# Fitting a nanobody to the acidic helices of acyl carrier protein

An isoleucine stands out on a helix of our target, a bacterial acyl carrier protein: it is an oily side chain with glutamates and an aspartate for neighbours. We compare a series of nanobody variants against this mixed surface. Nothing here comes from an assay, as both structures and effects on binding are a model's predictions.

Target sequence: MDRSQIYAKVAAIIANILKINEDTVTLDSSLESLGADSLNRVEFVIELEDAFGIEINDEDAEKLATVGQIVDYIERLVSAKQS

Starting nanobody: EVQLVESGGGVVQPGGSLRLSCAASGFTFSSTRMYWYRQAAGIERELIASISKSGVTAYVDSVKGRFTISRDNSENTMYLQMNSLRAEDTGLYYCAKRSEDLPPSPGVGVHHNFVWGQGTLVTVSS

A model of the two together, with the target as the first chain:
């Protein structure tokens, strides 16, 4: 799965959880700036795990503020899972 | 066989406290992230708290400052301390984890591979 495919899935998940237009999601967007509360963040992690078949530990999840950071993190985990 | 057994529910007055327990067996508890969900009548289950294998916690805003999730890896048990209870906290409380054997399947829905306990009922009434 390449980076653009990862981004597309991440943006769709964010838009669905927050009930916003996917087009407003950019790599520089933060979950907070898009209107996410603490519940949204927990649900987002669960949906990312489901979408990519990965485990995201809570320590790492708390460090992921922007969409770009999330995409980078997922790319690393998906690559490691496939190794 | 994985088992999650909730206990500690009951009837309590508004402002009161309860401590829920989730006894876990059939998997390596100390390496597993655990969750608490609740379900009020006529509403879908909602995630209220999670705790990582190392004890890092997260809460939904509606329970922050009132509920505390914790774990005791030597007893294979997760807890939810619930303080300053309100009527809207009434519901069936579940502990949960992801299955290690059933992979997630895109397009099937969130929580498809979760393992659930039977639930413990909390009623907050005057």
């Amino acid at each position: 799965m390449d980076r653009s495919q990862i981004y597309a899935k991440v943006a769709a998940i964010i838009a669905n959880i927050l009930k916003i237009n996917e087009d407003t999601v950019t790599l520089d967007s933060s979950l907070e700036s898009l209107g996410a509360d603490s519940l949204n963040r927990v649900e987002f992690v669960i949906e990312l795990e489901d979408a990519f078949g990965i485990e995201i530990n809570d320590e790492d999840a708390e460090k992921l503020a922007t969409v770009g950071q999330i995409v980078d993190y997922i790319e690393r985990l998906v690559s490691a899972k496939q190794s | 066989e994985v088992q999650l057994v909730e206990s500690g529910g009951g009837v309590v007055q508004p402002g009161g406290s309860l401590r829920l327990s989730c006894a876990a067996s059939g998997f390596t508890f100390s390496s597993t992230r655990m969750y608490w969900y609740r379900q009020a009548a006529g509403i879908e289950r909602e995630l209220i708290a999670s705790i990582s294998k190392s004890g890092v916690t997260a809460y939904v805003d509606s329970v922050k400052g009132r509920f505390t999730i914790s774990r005791d890896n030597s007893e294979n048990t997760m807890y939810l301390q619930m303080n300053s209870l309100r009527a809207e906290d009434t519901g069936l409380y579940y502990c949960a984890k992801r299955s290690e054997d059933l992979p997630p399947s895109p397009g099937v829905g969130v929580h498809h591979n979760f393992v659930w306990g039977q639930g413990t009922l909390v009623t907050v009434s005057s």

That isoleucine is Ile46. Numbering runs sequentially along each chain and follows no antibody scheme. Each candidate is built from, and compared with, the parent sequence, meaning the best design so far.

## Ile46 and the CDR3 loop

Is the interaction with the target likely to be reinforced by F114L? No, it is likely undermined. Binder Phe114, in CDR3, rests against target Ile46, and with leucine there the model cannot place the nanobody reliably. Leucine is still hydrophobic, but its shorter, branched shape may cover Ile46 less well.

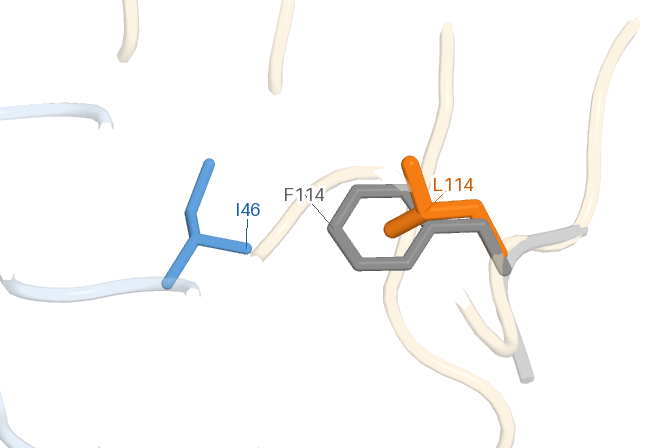
F114L beside target Ile46, with the old side chain in gray, the new one in orange and the target in blue. Each close-up shows one of several predicted models, with close polar atoms joined by dashes; the text goes by what most predictions agree on, which may be fewer bonds.

Say we engineer R98Y into the binder: gain, loss, or no real change in binding? A large predicted loss. Arg98 in CDR3 forms salt bridges with target Glu49 and Asp50, and a hydrogen bond to the backbone of target Ile46. The tyrosine variant has no dependable docking, plausibly because a neutral ring cannot pair with those negative charges.

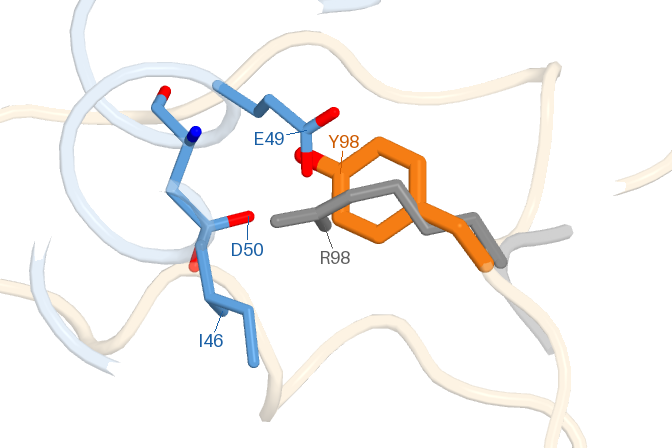
R98Y with target Ile46, Glu49 and Asp50.

Is binding to the target preserved in the P106Y variant? Yes, predicted binding is essentially preserved. Pro106 in CDR3 only grazes target Lys9 and Ala51, and tyrosine finds no lasting partner. The nanobody shifts: its Ala58 meets target Leu39 and its His111 meets target Ile46, while its Arg98 loses the backbone hydrogen bond and the bridge to Asp50. These changes may offset one another, and proline stays.

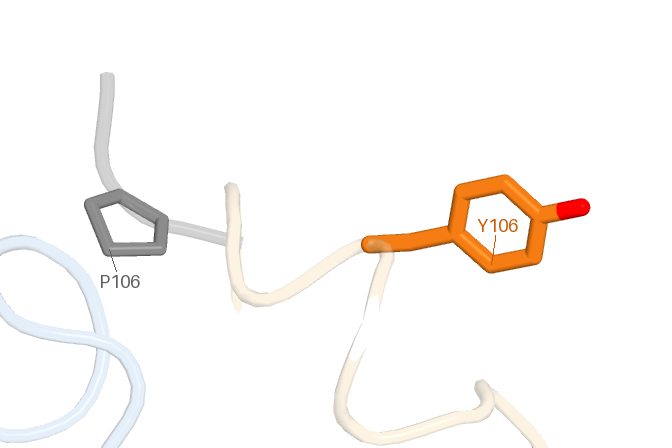
P106Y, with no target residue near enough to draw.

Is R98L likely to reinforce the interaction? No, it is likely to undermine it severely. Leucine at this binder position could in principle suit target Ile46, but it offers no charge to Glu49 or Asp50 and has no side-chain hydrogen-bond donor. The model finds no convincing complex, which suggests that hydrophobicity alone cannot replace arginine.

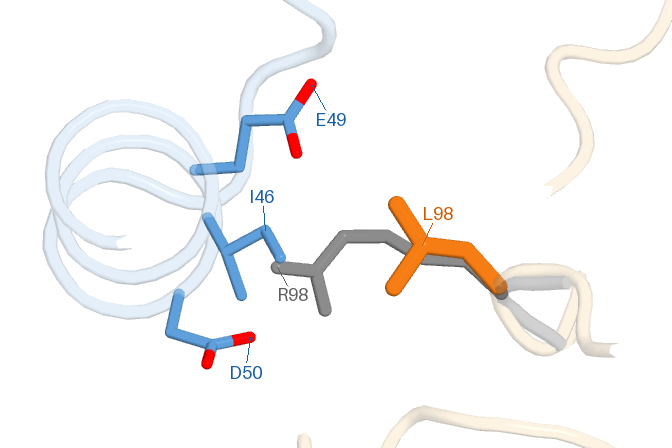
R98L with target Ile46, Glu49 and Asp50.

## The acidic stretch from Glu47 to Asp58

Suppose the binder carries R33T: does binding gain, lose, or hardly change? No real change is predicted. Arg33 in CDR1 forms a salt bridge with target Asp58, which threonine merely brushes. Meanwhile binder Tyr35 reaches target Val42, and binder Pro106 reaches target Phe52 and Gly53. The bridge seems dispensable, perhaps because this packing compensates, but the substitution is not carried forward.

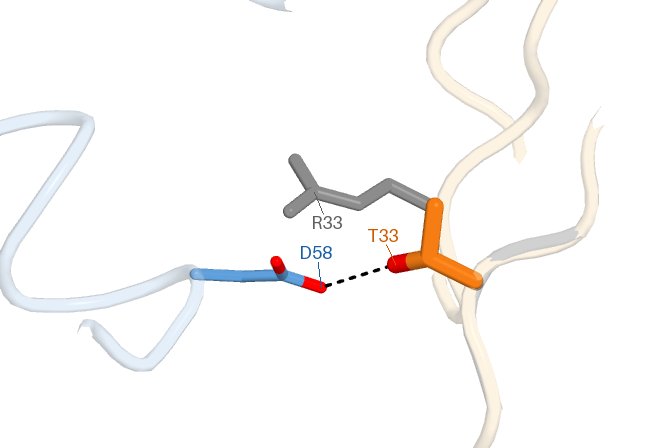
R33T beside target Asp58.

Does the R98E variant preserve binding? No, predicted binding is reduced. Glutamate puts a negative charge where the binder's arginine pairs with target Glu49 and Asp50, and the placement becomes uncertain. Lost charge pairing is a reasonable explanation, although the contacts do not show why this reversal costs less than tyrosine or leucine.

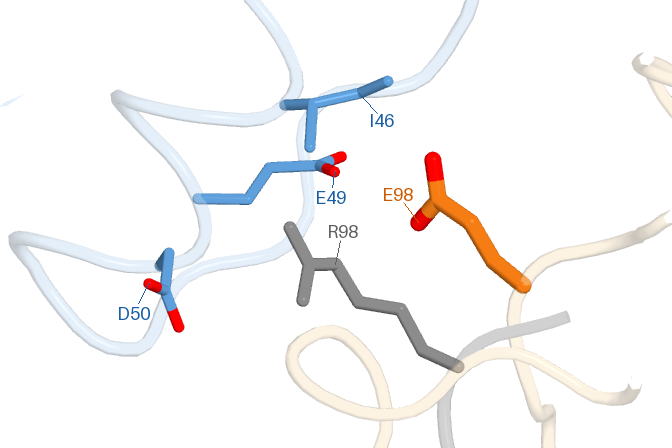
R98E with target Ile46, Glu49 and Asp50.

Is the interaction likely to be strengthened by R33W? No, it is likely weakened. Tryptophan removes the binder's salt bridge to target Asp58, and no reliable arrangement emerges. Since threonine gives up the same bridge without a clear cost, the bulk of the indole ring is the more probable trouble.

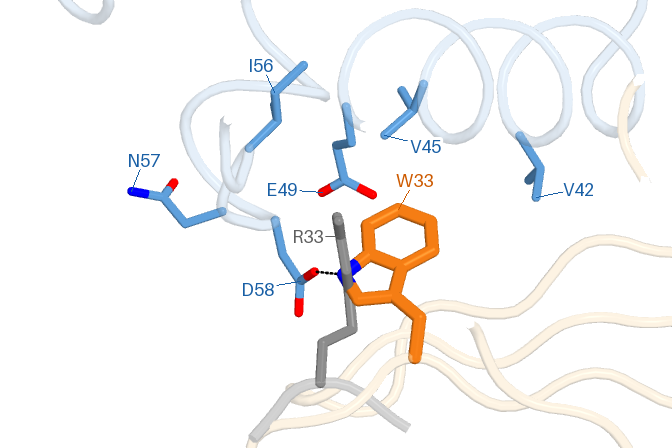
R33W among target Val42, Val45, Glu49, Ile56, Asn57 and Asp58.

If we put G109D into the binder, is the result a gain, a loss, or neither? Neither, by the prediction. Glycine and aspartate both lack a persistent target contact at this CDR3 position, which may be why an extra negative charge is tolerated. Elsewhere, binder Tyr35 replaces binder Leu47 against target Val42, and binder Ala58 and Val110 meet target Leu39 and Ile46, respectively. Glycine stays.

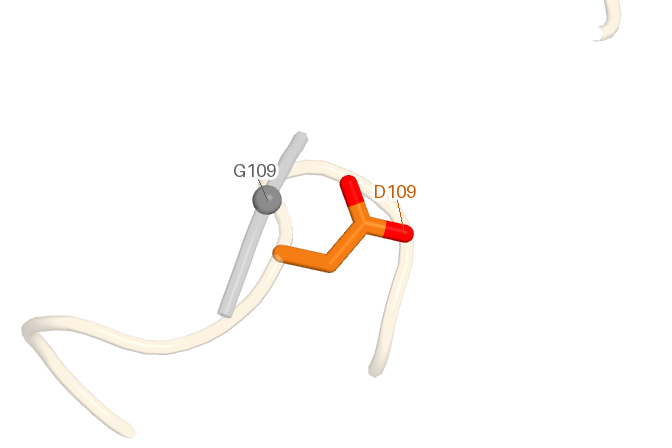
G109D, with no target residue close enough to show.

## The helical face around Ile13, Leu39 and Ile46

Is Y35K likely to reinforce the hold on the target? No, it likely undermines it. Tyr35 in CDR1 lies against target Ile46, whereas the lysine variant cannot be docked with any certainty. A positive charge may look attractive on an acidic target, but this position faces hydrocarbon and is probably better served by a ring.

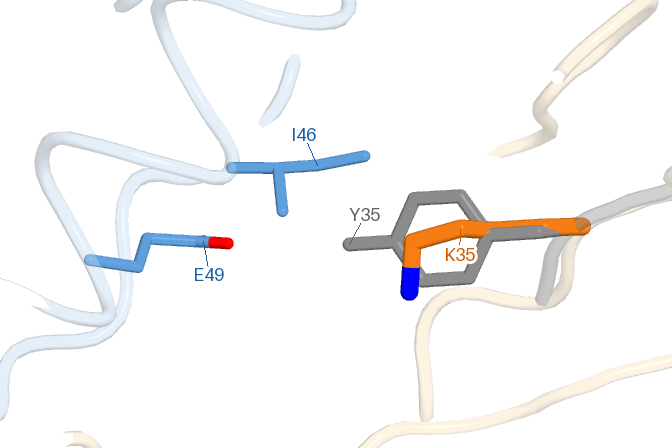
Y35K with target Ile46 and Glu49.

Say we introduce V108I: gain, loss, or no real change? A predicted gain. Val108 in CDR3 has no consistent target contact, while isoleucine, one carbon larger, reaches target Ile13. The nanobody also shifts, bringing its Tyr35 to target Val42, its Ala58 to Leu39 and its Ser105 to Asp50. Binder Leu47 leaves Val42, and binder Arg98 loses its hydrogen bond to the target backbone. Both the hydrophobic reach and the resettling may contribute. This candidate becomes the parent sequence.

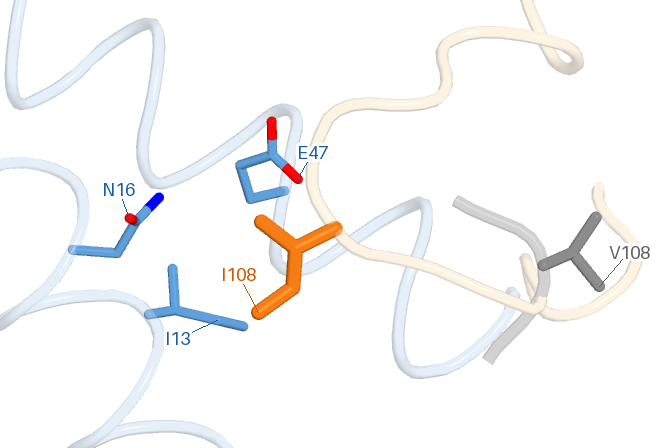
V108I with target Ile13, Asn16 and Glu47.

Is binding preserved when Y59A is added? Yes, computed binding is about the same. Tyr59 in CDR2 only skims target Ser38 and Leu39, as does alanine, so the ring appears to add little. Binder Arg98 regains its backbone bond, and binder Pro104 meets target Glu49 and Glu55. In exchange, binder Ser105, Ile108 and Gly109 lose their respective links to target Asp50, Ile13 and Glu47. The parent sequence keeps tyrosine.

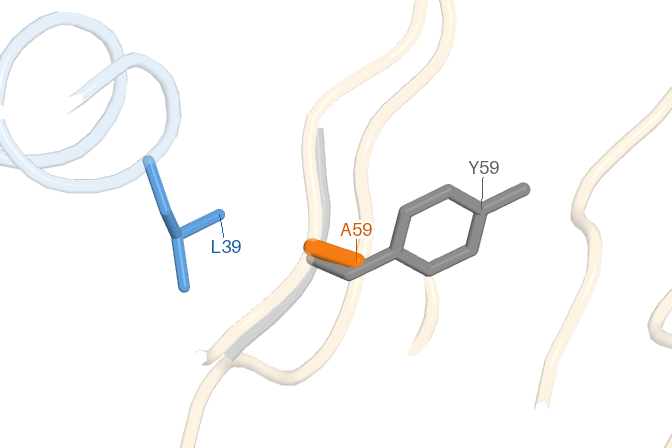
Y59A beside target Leu39.

Is the interaction likely to be reinforced by H111N? Yes, it is likely reinforced. His111 in CDR3 touches target Ile46 and hydrogen-bonds to Asp50, yet asparagine holds no lasting contact. Binder Arg98 now leans on Ile46 instead of Glu49, keeping its salt bridges, and binder His112 hydrogen-bonds to target Glu47. Binder Ser105 and Gly109 let go of Asp50 and Glu47. The smaller side chain may leave its neighbours room to settle, though its own contacts do not explain the gain. H111N joins V108I in the parent sequence.

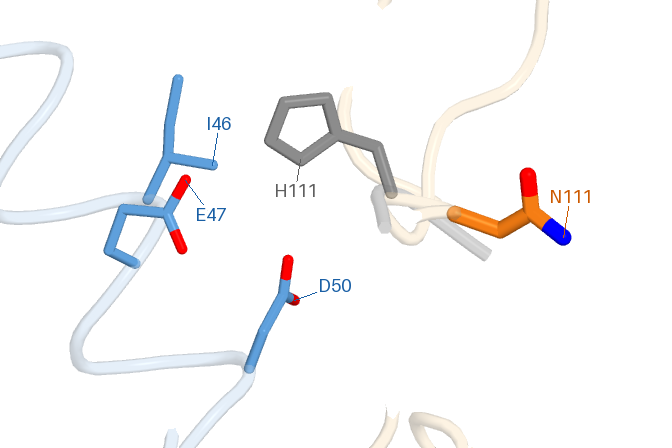
H111N with target Ile46, Glu47 and Asp50.

Suppose R98Y goes into this updated parent sequence: gain, loss, or little change? A large loss is predicted. Binder Arg98 here combines packing against target Ile46 with salt bridges to Glu49 and Asp50, and tyrosine again leaves the model without a trustworthy complex. The changes elsewhere in CDR3 apparently do not relieve the need for arginine.

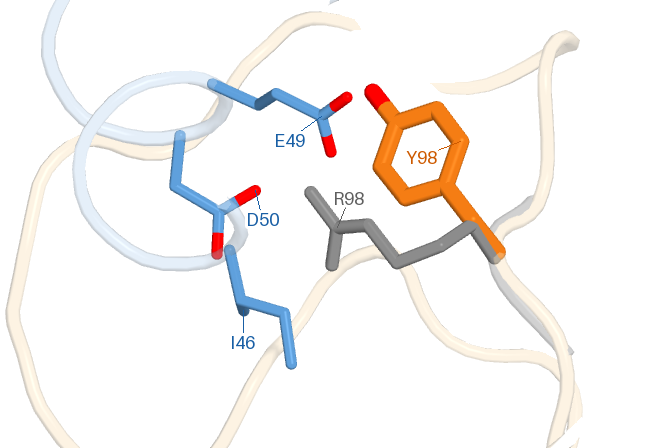
R98Y in the updated parent sequence, with target Ile46, Glu49 and Asp50.

Is binding preserved in the A58L variant? No, predicted binding is sharply reduced. Binder Ala58, in CDR2, nestles against target Ser38 and Leu39. With leucine, the nanobody docks differently, and the new side chain lies against target Val45 and Ile46. The original fit probably has room for a methyl group and little more.

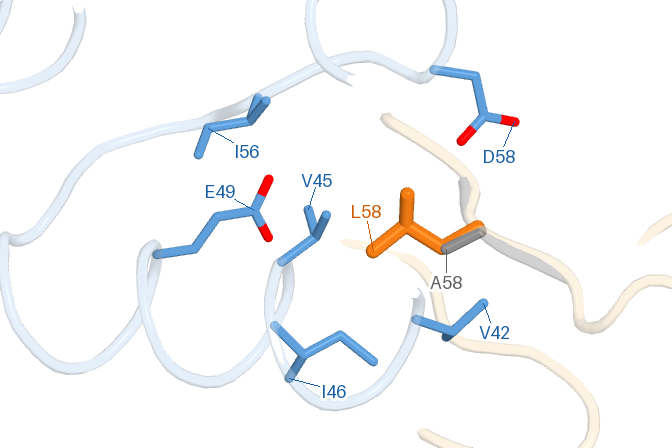
A58L among target Val42, Val45, Ile46, Glu49, Ile56 and Asp58.

## The Gly53 loop and its flanking helices

Is P103I likely to reinforce the interaction? Yes, it likely does. Pro103 in CDR3 makes only glancing contact with target Gly53, and isoleucine does no more with Asp50. The new contacts come from its neighbours: binder Leu102 settles against target Glu49 and Glu55, and binder Ser105 forms a backbone-to-backbone hydrogen bond with Asp50, although binder His112 loses its bond to Glu47. Removing proline's ring may free the loop to follow the surface. P103I is carried forward.

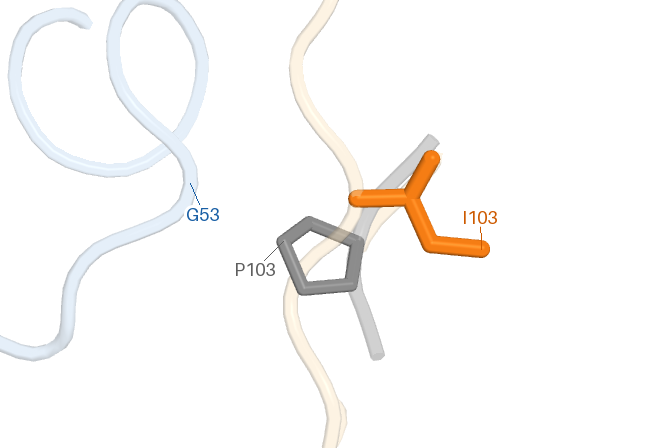
P103I beside target Gly53.

Say we build in F114M: gain, loss, or no real change? No real change in modelled binding. Methionine keeps the binder's contact with target Ile46, while binder Pro104 gains target Phe52 and binder His112 gains Asp50. Its long, flexible chain may cover a surface that leucine cannot, though those two candidates have different parent sequences. Phenylalanine stays.

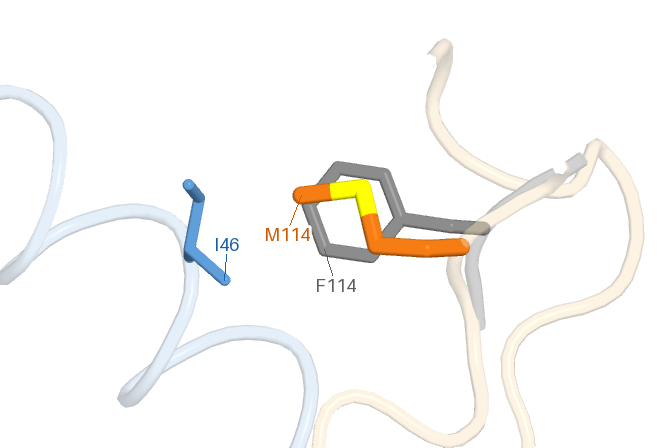
F114M beside target Ile46.

Is the interaction likely to be strengthened by R98V? No, it is likely much weaker. In this parent sequence, binder Arg98 lies against target Ile46, hydrogen-bonds to its backbone and bridges to Glu49 and Asp50. The valine variant yields no credible placement, presumably because it has neither the reach nor the charge.

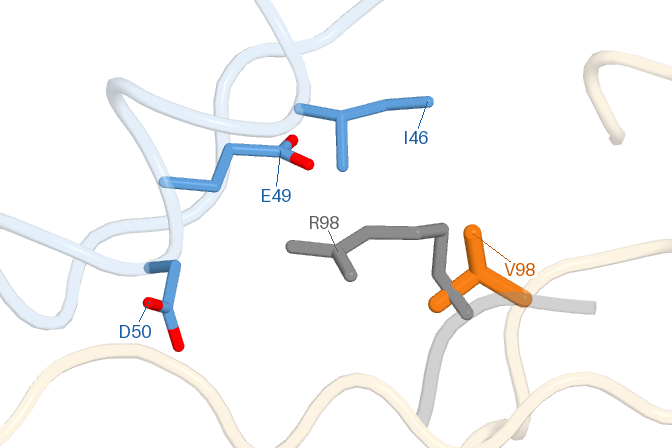
R98V with target Ile46, Glu49 and Asp50.

Does the S54R variant preserve binding? Yes, binding is expected to be essentially preserved. Ser54 in CDR2 has no regular partner, while arginine forms a salt bridge with target Glu59. A bridge at the edge of an interface may barely repay the cost of shedding water and restraining a long side chain. Serine is retained.

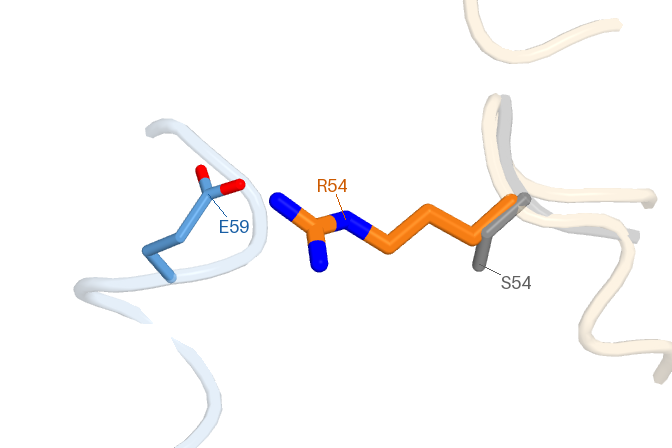
S54R beside target Glu59.

## The whole interface

The best design combines P103I, V108I and H111N, all in CDR3. Its predicted binding is far better than that of the starting nanobody, and the model is confident about its interface.

Final sequence: EVQLVESGGGVVQPGGSLRLSCAASGFTFSSTRMYWYRQAAGIERELIASISKSGVTAYVDSVKGRFTISRDNSENTMYLQMNSLRAEDTGLYYCAKRSEDLIPSPGIGVNHNFVWGQGTLVTVSS

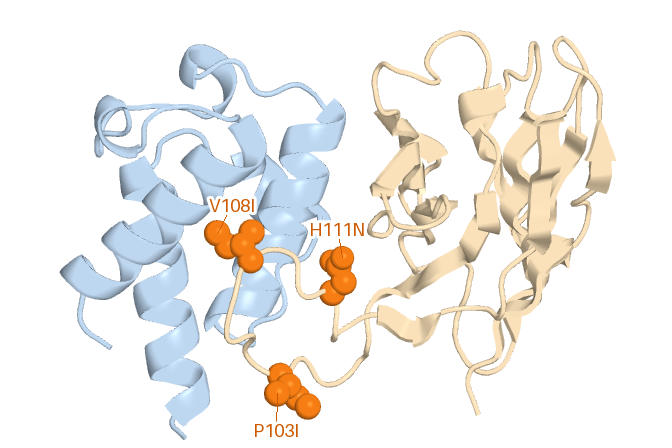
The final complex, with the target in pale blue, the binder in pale orange and the side chains of P103I, V108I and H111N as orange spheres.

Above all, the predictions favor arginine at binder position 98, where one side chain serves both target Ile46 and the acidic Glu49 and Asp50. Tyrosine, leucine, valine and glutamate all fare worse. Ile46 is also best covered by broad or long uncharged side chains: tyrosine at binder position 35, and phenylalanine or methionine at 114. Against target Ser38 and Leu39, a small alanine is favored at binder position 58.

In the rest of CDR3, the predictions favor isoleucine at 108, which in the final complex touches target Ile13, Asn16 and Glu47. They also favor isoleucine at 103 and asparagine at 111, which seem to act through their neighbours. Salt bridges to target Asp58 and Glu59 appear optional. The choices to avoid in the binder are replacing Arg98, adding bulk at 33 or 58, and placing lysine at 35 or leucine at 114.